# Side-chain chemistry at a nanobody interface with a DUF3240 protein

A site made of a strand, a helix and the loop between them poses a mixed chemical problem. A binder must satisfy exposed backbone groups, cover nonpolar side chains and accommodate nearby acids, all within a small area. Here the site belongs to a DUF3240 domain-containing protein from Pseudomonadota, and the binder is a nanobody. Every structure and effect described is predicted, and none rests on a binding measurement.

Target sequence: MPDVLLTLIMPDDIAQHVEDLLLSRPDLVPGFTVSAAEGHGSVVPLVEDTELVAGHAPRTVIRTVGPETAKREVLALIKREMPNANVFYWLIPIIEAKHI

Starting nanobody: QVQLQESGGGLEQAGDSLRLSCAASGLTGSTYLEGWFRQAPGKEREFVAYINGETGTLYYTNSVKGRFTISRDNAKNTVYLQMNSLKPEDTAVYYCARLLYRKIGGTRSFIWYWGQGTQVTVSS

This is the structural model for those sequences.
Amino acid sequence: MPDVLLTLIMPDDIAQHVEDLLLSRPDLVPGFTVSAAEGHGSVVPLVEDTELVAGHAPRTVIRTVGPETAKREVLALIKREMPNANVFYWLIPIIEAKHI
Amino acid sequence: QVQLQESGGGLEQAGDSLRLSCAASGLTGSTYLEGWFRQAPGKEREFVAYINGETGTLYYTNSVKGRFTISRDNAKNTVYLQMNSLKPEDTAVYYCARLLYRKIGGTRSFIWYWGQGTQVTVSS
């Protein structure tokens, strides 16, 4: 079964709720990392459309690796529990993820 | 390097008690959650009980409230699950688990580690 990297990007104010959902499903999410980022595009819009001089807004990025079916179930969980949340995602197939 | 080892499983009759232990070694980072999950045949692994590593708060799934007690011995780095008033539906492989937390610069990591499991069988 191929593994994927799920990356989630969201406004900071909803990040804790998303993290709590992931923590509630260790069967789907064996681990994840959370980092801060600055968004320079419109994938999570609003502030950046009005900030021509600054050109960015704060973002939370969450990354988790595992089976594609589990990560799609995570996306369904987020959509079900947080409809209309400004969460952007992508999936990338991975060749290998192991401990050295 | 993280190793979790369960012990204490076995065959019991309904109404009996059993105590599970989980010894941990090789831990790096902070324990965010630690506790027990179980998996009955043909079912998904489910949460049983855990301790919040930051606050000490205890959480139990509804089906075990009032019957199971989770506790920790910090000196031995060991977590216990006291299982009283056992029922046949408690039959499962019980896994101890820890959610380890690390913060390196601006990045936070949460990773679950699991033991190999110990069988608990409760006959009526």

Numbering runs sequentially along each chain and follows no antibody scheme. At the start, the binder's CDR3 loop lies along the target strand, with Arg108, Phe110 and Trp112 forming backbone hydrogen bonds to target Val34, Phe32 and Pro30, respectively. Each candidate is made from, and compared with, the working design, meaning the best design so far.

## S109N and F110Y

Against the target, the S109N/F110Y form is predicted to perform worse than the starting design. Binder Phe110 originally rests against target Leu23 and Phe32, while binder Ser109 only grazes the strand. The candidate cannot be placed reliably. A hydroxyl may be unwelcome in that nonpolar patch, but the paired edits prevent assigning blame.

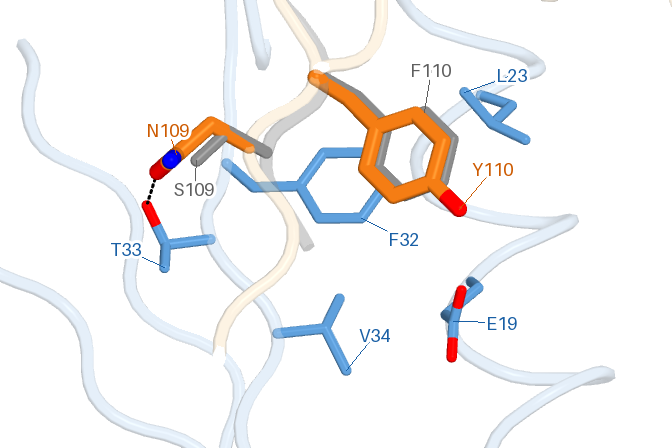
F110Y and S109N near target Glu19, Leu23 and Phe32 to Val34, with old side chains gray, new ones orange and target residues blue. Each close-up shows one of several predicted models, with close polar atoms joined by dashes; a bond that most other predictions lack is treated as absent in the text.

## I111Q

Against the working design, I111Q likely wins on binding. Binder Ile111 merely brushes target Pro30 and Gly31, whereas glutamine donates a hydrogen bond to the Pro30 backbone. An amide seems to make better use of this exposed carbonyl than a branched hydrocarbon can. The edit is carried forward.

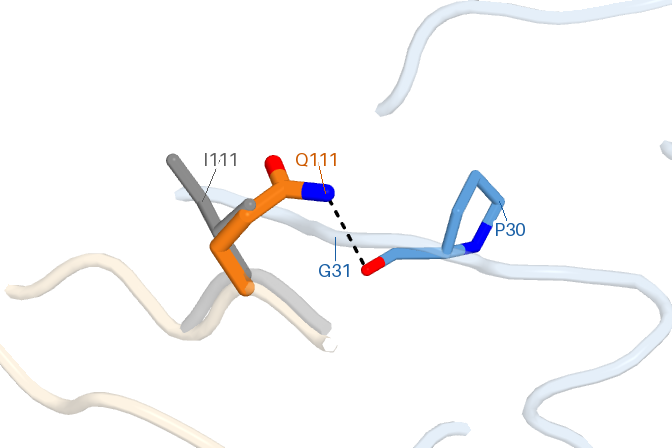
I111Q beside target Pro30 and Gly31.

## Y32F, T107V, R108F and S109V

Together, Y32F, T107V, R108F and S109V greatly weaken the predicted interaction. Binder Arg108 forms a salt bridge with target Glu19, which phenylalanine cannot do, and the other edits each remove a hydroxyl near the target. Losing the charge is a plausible cause, though no dependable bound model is available to check it.

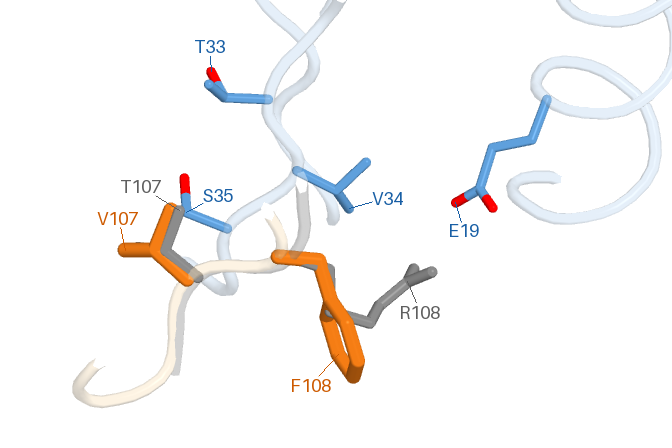
R108F and T107V with target Glu19, Thr33, Val34 and Ser35.

## R108K

The R108K form is expected to perform worse than the working design. Arginine both pairs with target Glu19 and lies against target Val34. Lysine keeps the charge, yet the binding geometry becomes uncertain, suggesting that the reach and hydrogen-bonding pattern of the flat guanidinium group also matter.

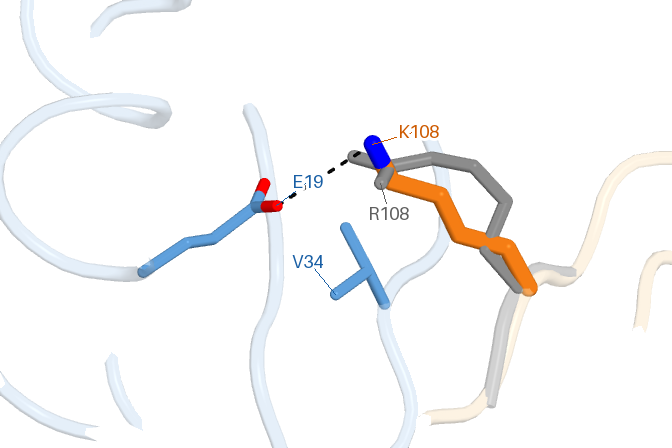
R108K with target Glu19 and Val34.

## L99A and Y101L

Compared with the working design, L99A with Y101L likely comes out ahead on binding. Shortening binder Leu99 gives up most of its contact with target Leu23, but binder Tyr32 and Leu33, in CDR1, now settle against that residue. The smaller side chain may let CDR1 approach. Binder position 101 has no lasting target contact before or after, although an indirect contribution remains possible. Both edits are kept.

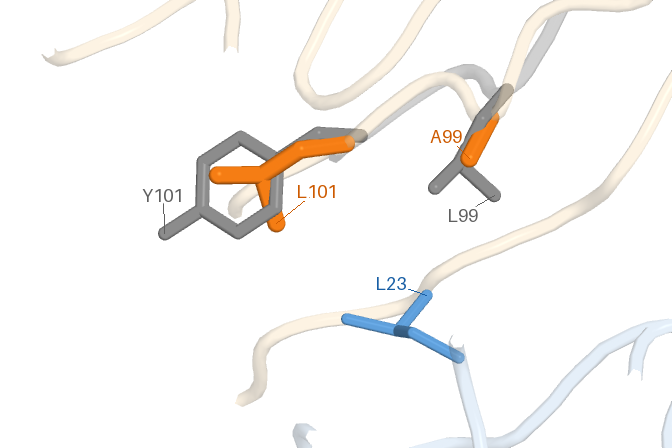
L99A and Y101L with target Leu23.

## S30T and E54R

The combined effect of S30T and E54R is to weaken the modelled interaction. Neither binder position, in CDR1 and CDR2 respectively, engages the target consistently in either form, so the contacts do not explain the loss.

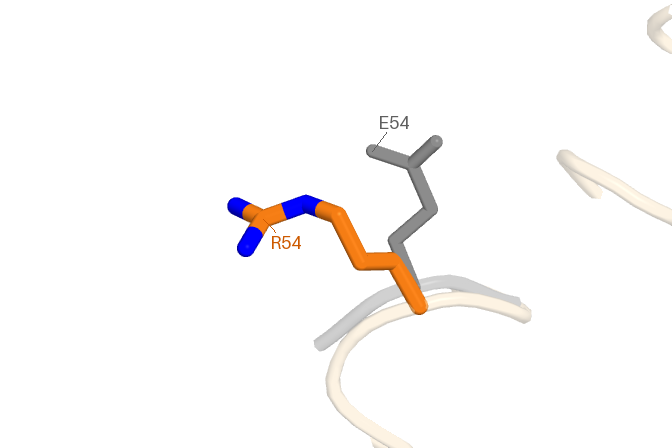
E54R, with no target residue near enough to be drawn.

## E54R

Against the target, E54R alone is also predicted to do worse than the working design. This charge reversal is therefore unfavorable even without S30T. Binder residue 54 still has no persistent partner on the target, so any electrostatic or conformational explanation is conjecture.

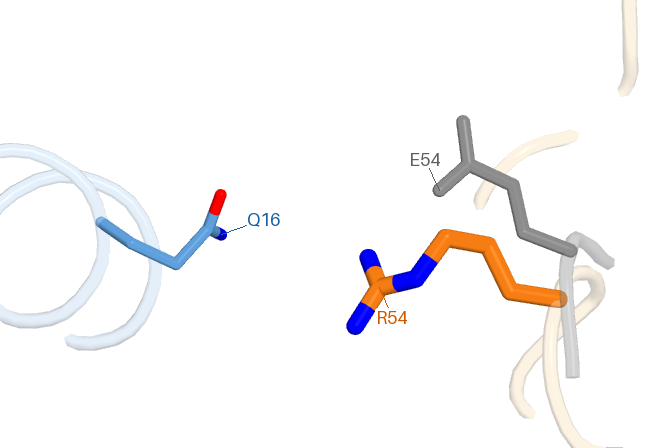
E54R with target Gln16.

## L33F, T107M, R108I and Q111L

Against the working design, the set L33F, T107M, R108I and Q111L likely loses heavily on binding. It removes the side chains that bond to target Glu19 and Pro30, and enlarges one that meets target Leu23. No trustworthy arrangement emerges, perhaps because added hydrocarbon cannot substitute for those polar interactions.

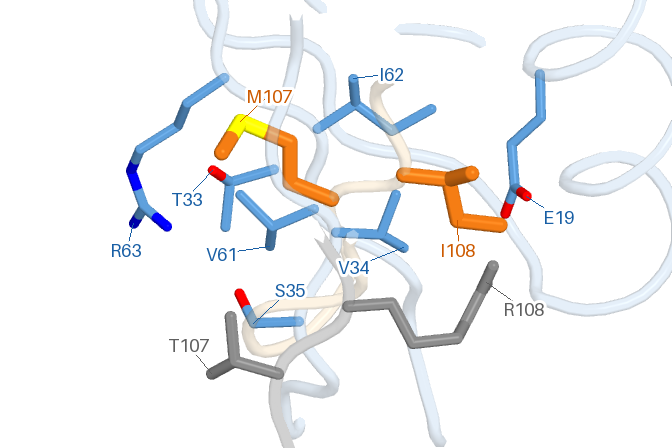
R108I and T107M, laid onto the earlier design's pose, with target Glu19, Thr33 to Ser35 and Val61 to Arg63.

## R108S

The thing to know about R108S is that it sharply weakens the predicted interaction. Serine is neutral and too short to replace arginine against target Glu19 and Val34, and the candidate's placement is unresolved. The milder loss with lysine suggests that length and positive charge supply part of what arginine offers.

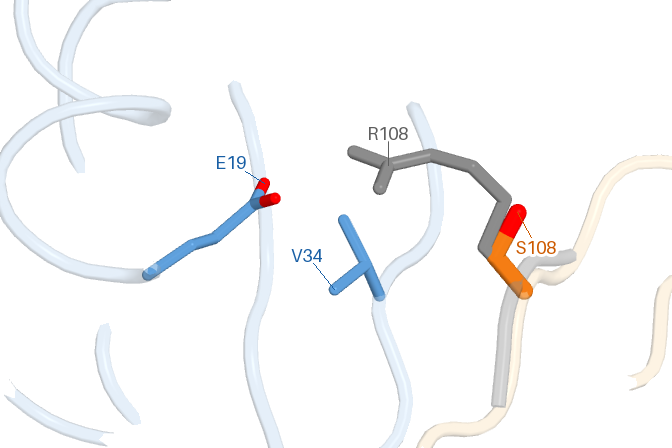
R108S with target Glu19 and Val34.

## A99L, L101Y, S109P and Q111M

The form carrying A99L, L101Y, S109P and Q111M is computed to perform far worse than the working design. It reverses the earlier favorable pair and removes the amide that bonds to target Pro30. Proline may also distort the binder backbone where it follows the target strand. Without a credible bound structure or separate edits, these effects stay entangled.

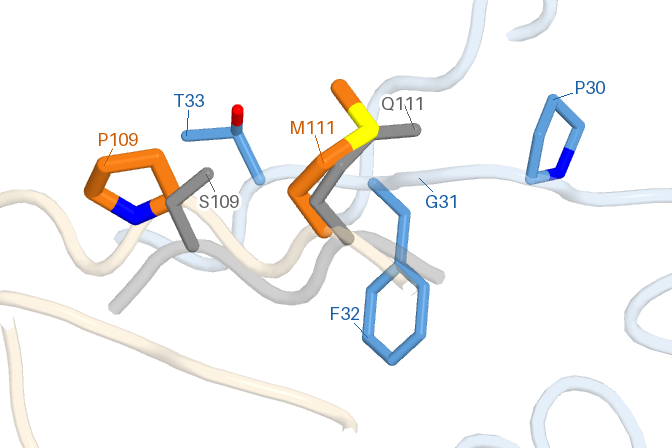
Q111M and S109P with target Pro30, Gly31, Phe32 and Thr33.

## T107S and F110S

Relative to the working design, T107S with F110S likely loses on binding by a wide margin. Binder Thr107 only skims the strand, but binder Phe110 by now covers target Leu23, Phe32 and Val34. Removing that ring is the more probable cause, although the edit is not isolated and the new geometry is uncertain.

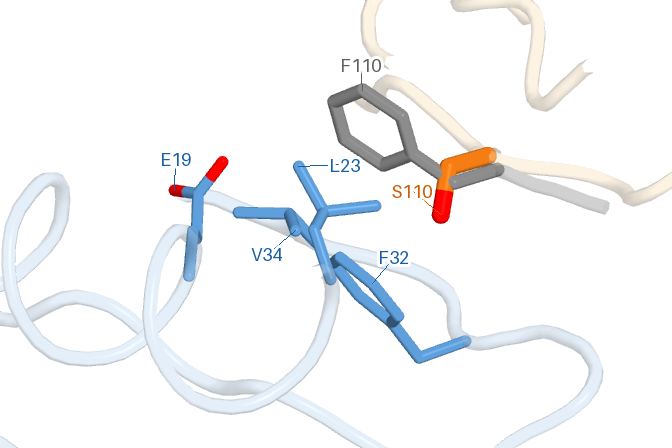
F110S with target Glu19, Leu23, Phe32 and Val34.

## K103R, T107I, S109D and Q111I

Taken together, K103R, T107I, S109D and Q111I weaken the computed interaction. Binder Asp109 gains a hydrogen bond to target Thr33, while the return to Ile111 forfeits the one to target Pro30. Binder position 103 remains disengaged and 107 marginal. The loss fits the earlier preference for glutamine over isoleucine, though the other edits may contribute.

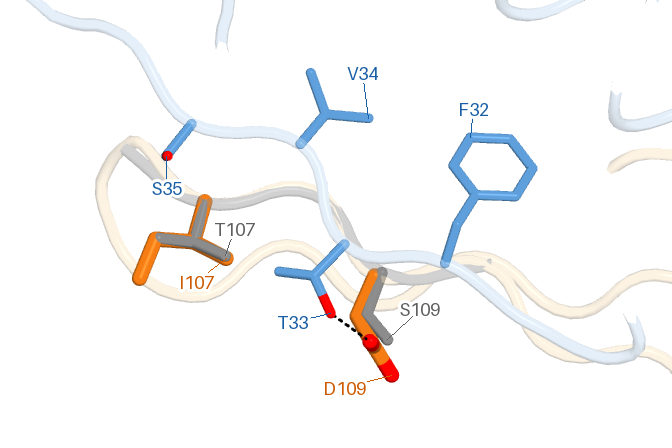
T107I and S109D along target Phe32, Thr33, Val34 and Ser35.

## Q111M

Against the target, the Q111M form is predicted to perform on a par with the working design. Methionine gives up the hydrogen bond to target Pro30 but lies against target Gly31. Close contact from a flexible, unbranched chain apparently compensates. The working design keeps Gln111.

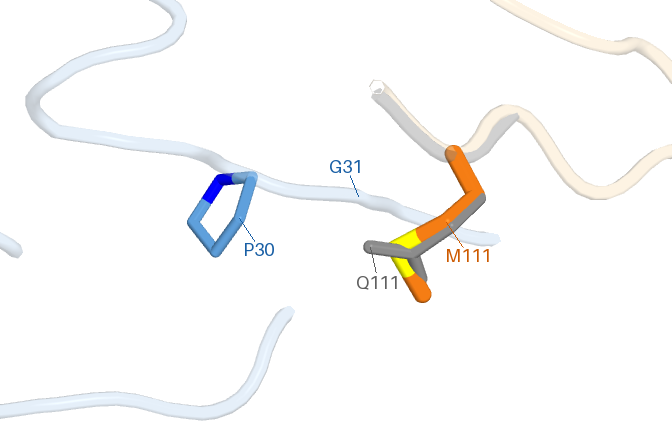
Q111M beside target Pro30 and Gly31.

## L33D, G106W, T107L and F110N

Against the working design, the combination of L33D, G106W, T107L and F110N likely falls far behind on binding. Binder Leu33 and Phe110 both cover target Leu23, and polar replacements would be costly to bury there. Tryptophan also adds bulk where binder Gly106 passes close to the strand. These remain inferences, since the model finds no convincing placement.

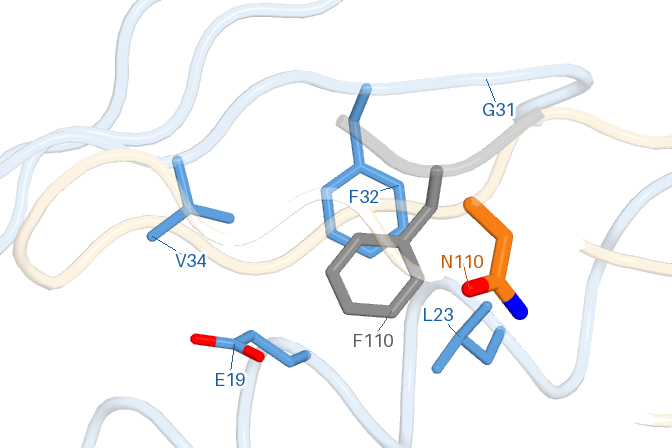
F110N, laid onto the earlier design's pose, with target Glu19, Leu23, Gly31, Phe32 and Val34.

## G29A, E34Q, K103V and S109E

The net effect of G29A, E34Q, K103V and S109E is a weaker predicted interaction. Binder Glu109 leans on target Thr33, and binder Glu44 gains a salt bridge with target Arg25, while the other edited positions make no sustained target contact. These contacts leave the decline unexplained.

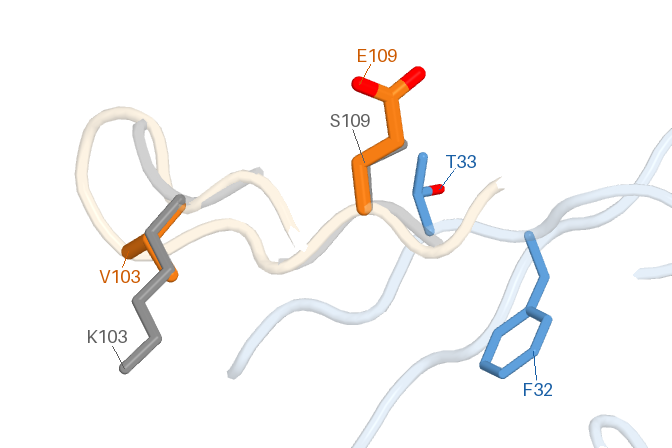
S109E and K103V with target Phe32 and Thr33.

## S30T, G53D, L58I and S109N

The form with S30T, G53D, L58I and S109N is expected to perform better than the working design. Where serine made only glancing contact, binder Asn109 hydrogen-bonds to target Thr33 and the backbone of target Phe32. It is the only edited residue with steady target contacts, making it the likeliest contributor, though this is unproven. Its presence here also hints that F110Y caused the first candidate's loss. All four edits are kept.

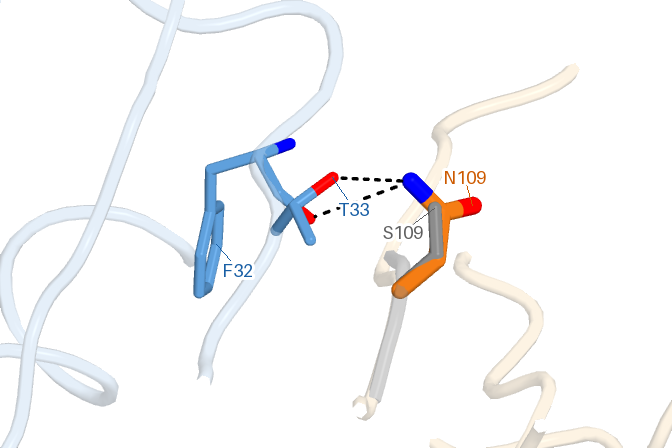
S109N with target Phe32 and Thr33.

## The resulting design

This last candidate is the best overall, carrying S30T, G53D, L58I, L99A, Y101L, S109N and I111Q. It is predicted to bind far better than the start, with moderate confidence in the modelled interface.

Final nanobody: QVQLQESGGGLEQAGDSLRLSCAASGLTGTTYLEGWFRQAPGKEREFVAYINDETGTIYYTNSVKGRFTISRDNAKNTVYLQMNSLKPEDTAVYYCARALLRKIGGTRNFQWYWGQGTQVTVSS

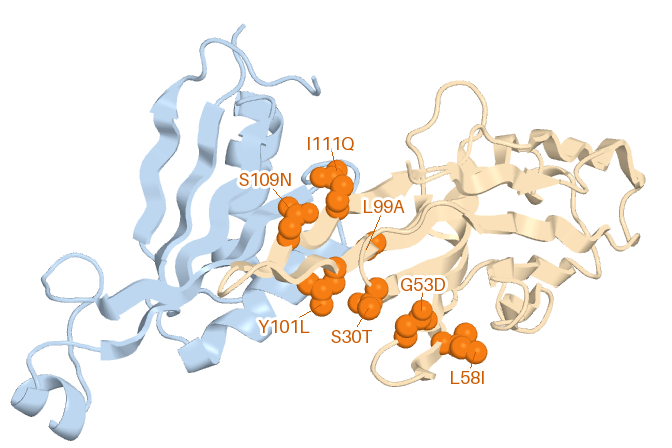
The whole final complex, with the target pale blue, the binder pale orange and side chains that differ from the start as orange spheres.

## What the target asks of a binder

The predictions favor a CDR3 that pairs its backbone with the target from Pro30 to Val34. Along that stretch, they favor arginine at binder position 108, facing target Glu19, and phenylalanine at 110, over target Leu23, Phe32 and Val34. Neutral amides suit binder positions 109 and 111, where they can reach the target backbone, and methionine serves about equally at 111.

Nonpolar contacts complete the modelled interface. Binder Tyr32 and Leu33 cover target Leu23 when Ala99 and Leu101 are present, and the tyrosine also hydrogen-bonds to target Gln16 in the final design. Binder Phe37, Trp112 and Trp114 gather around target Pro26, although no edit tests them.

The predictions disfavor replacing binder Arg108, even with lysine, and placing isoleucine at 111 or arginine at 54. On the less direct evidence of combined edits, they also disfavor more polar residues at binder positions 33 and 110, and proline or an acid at 109.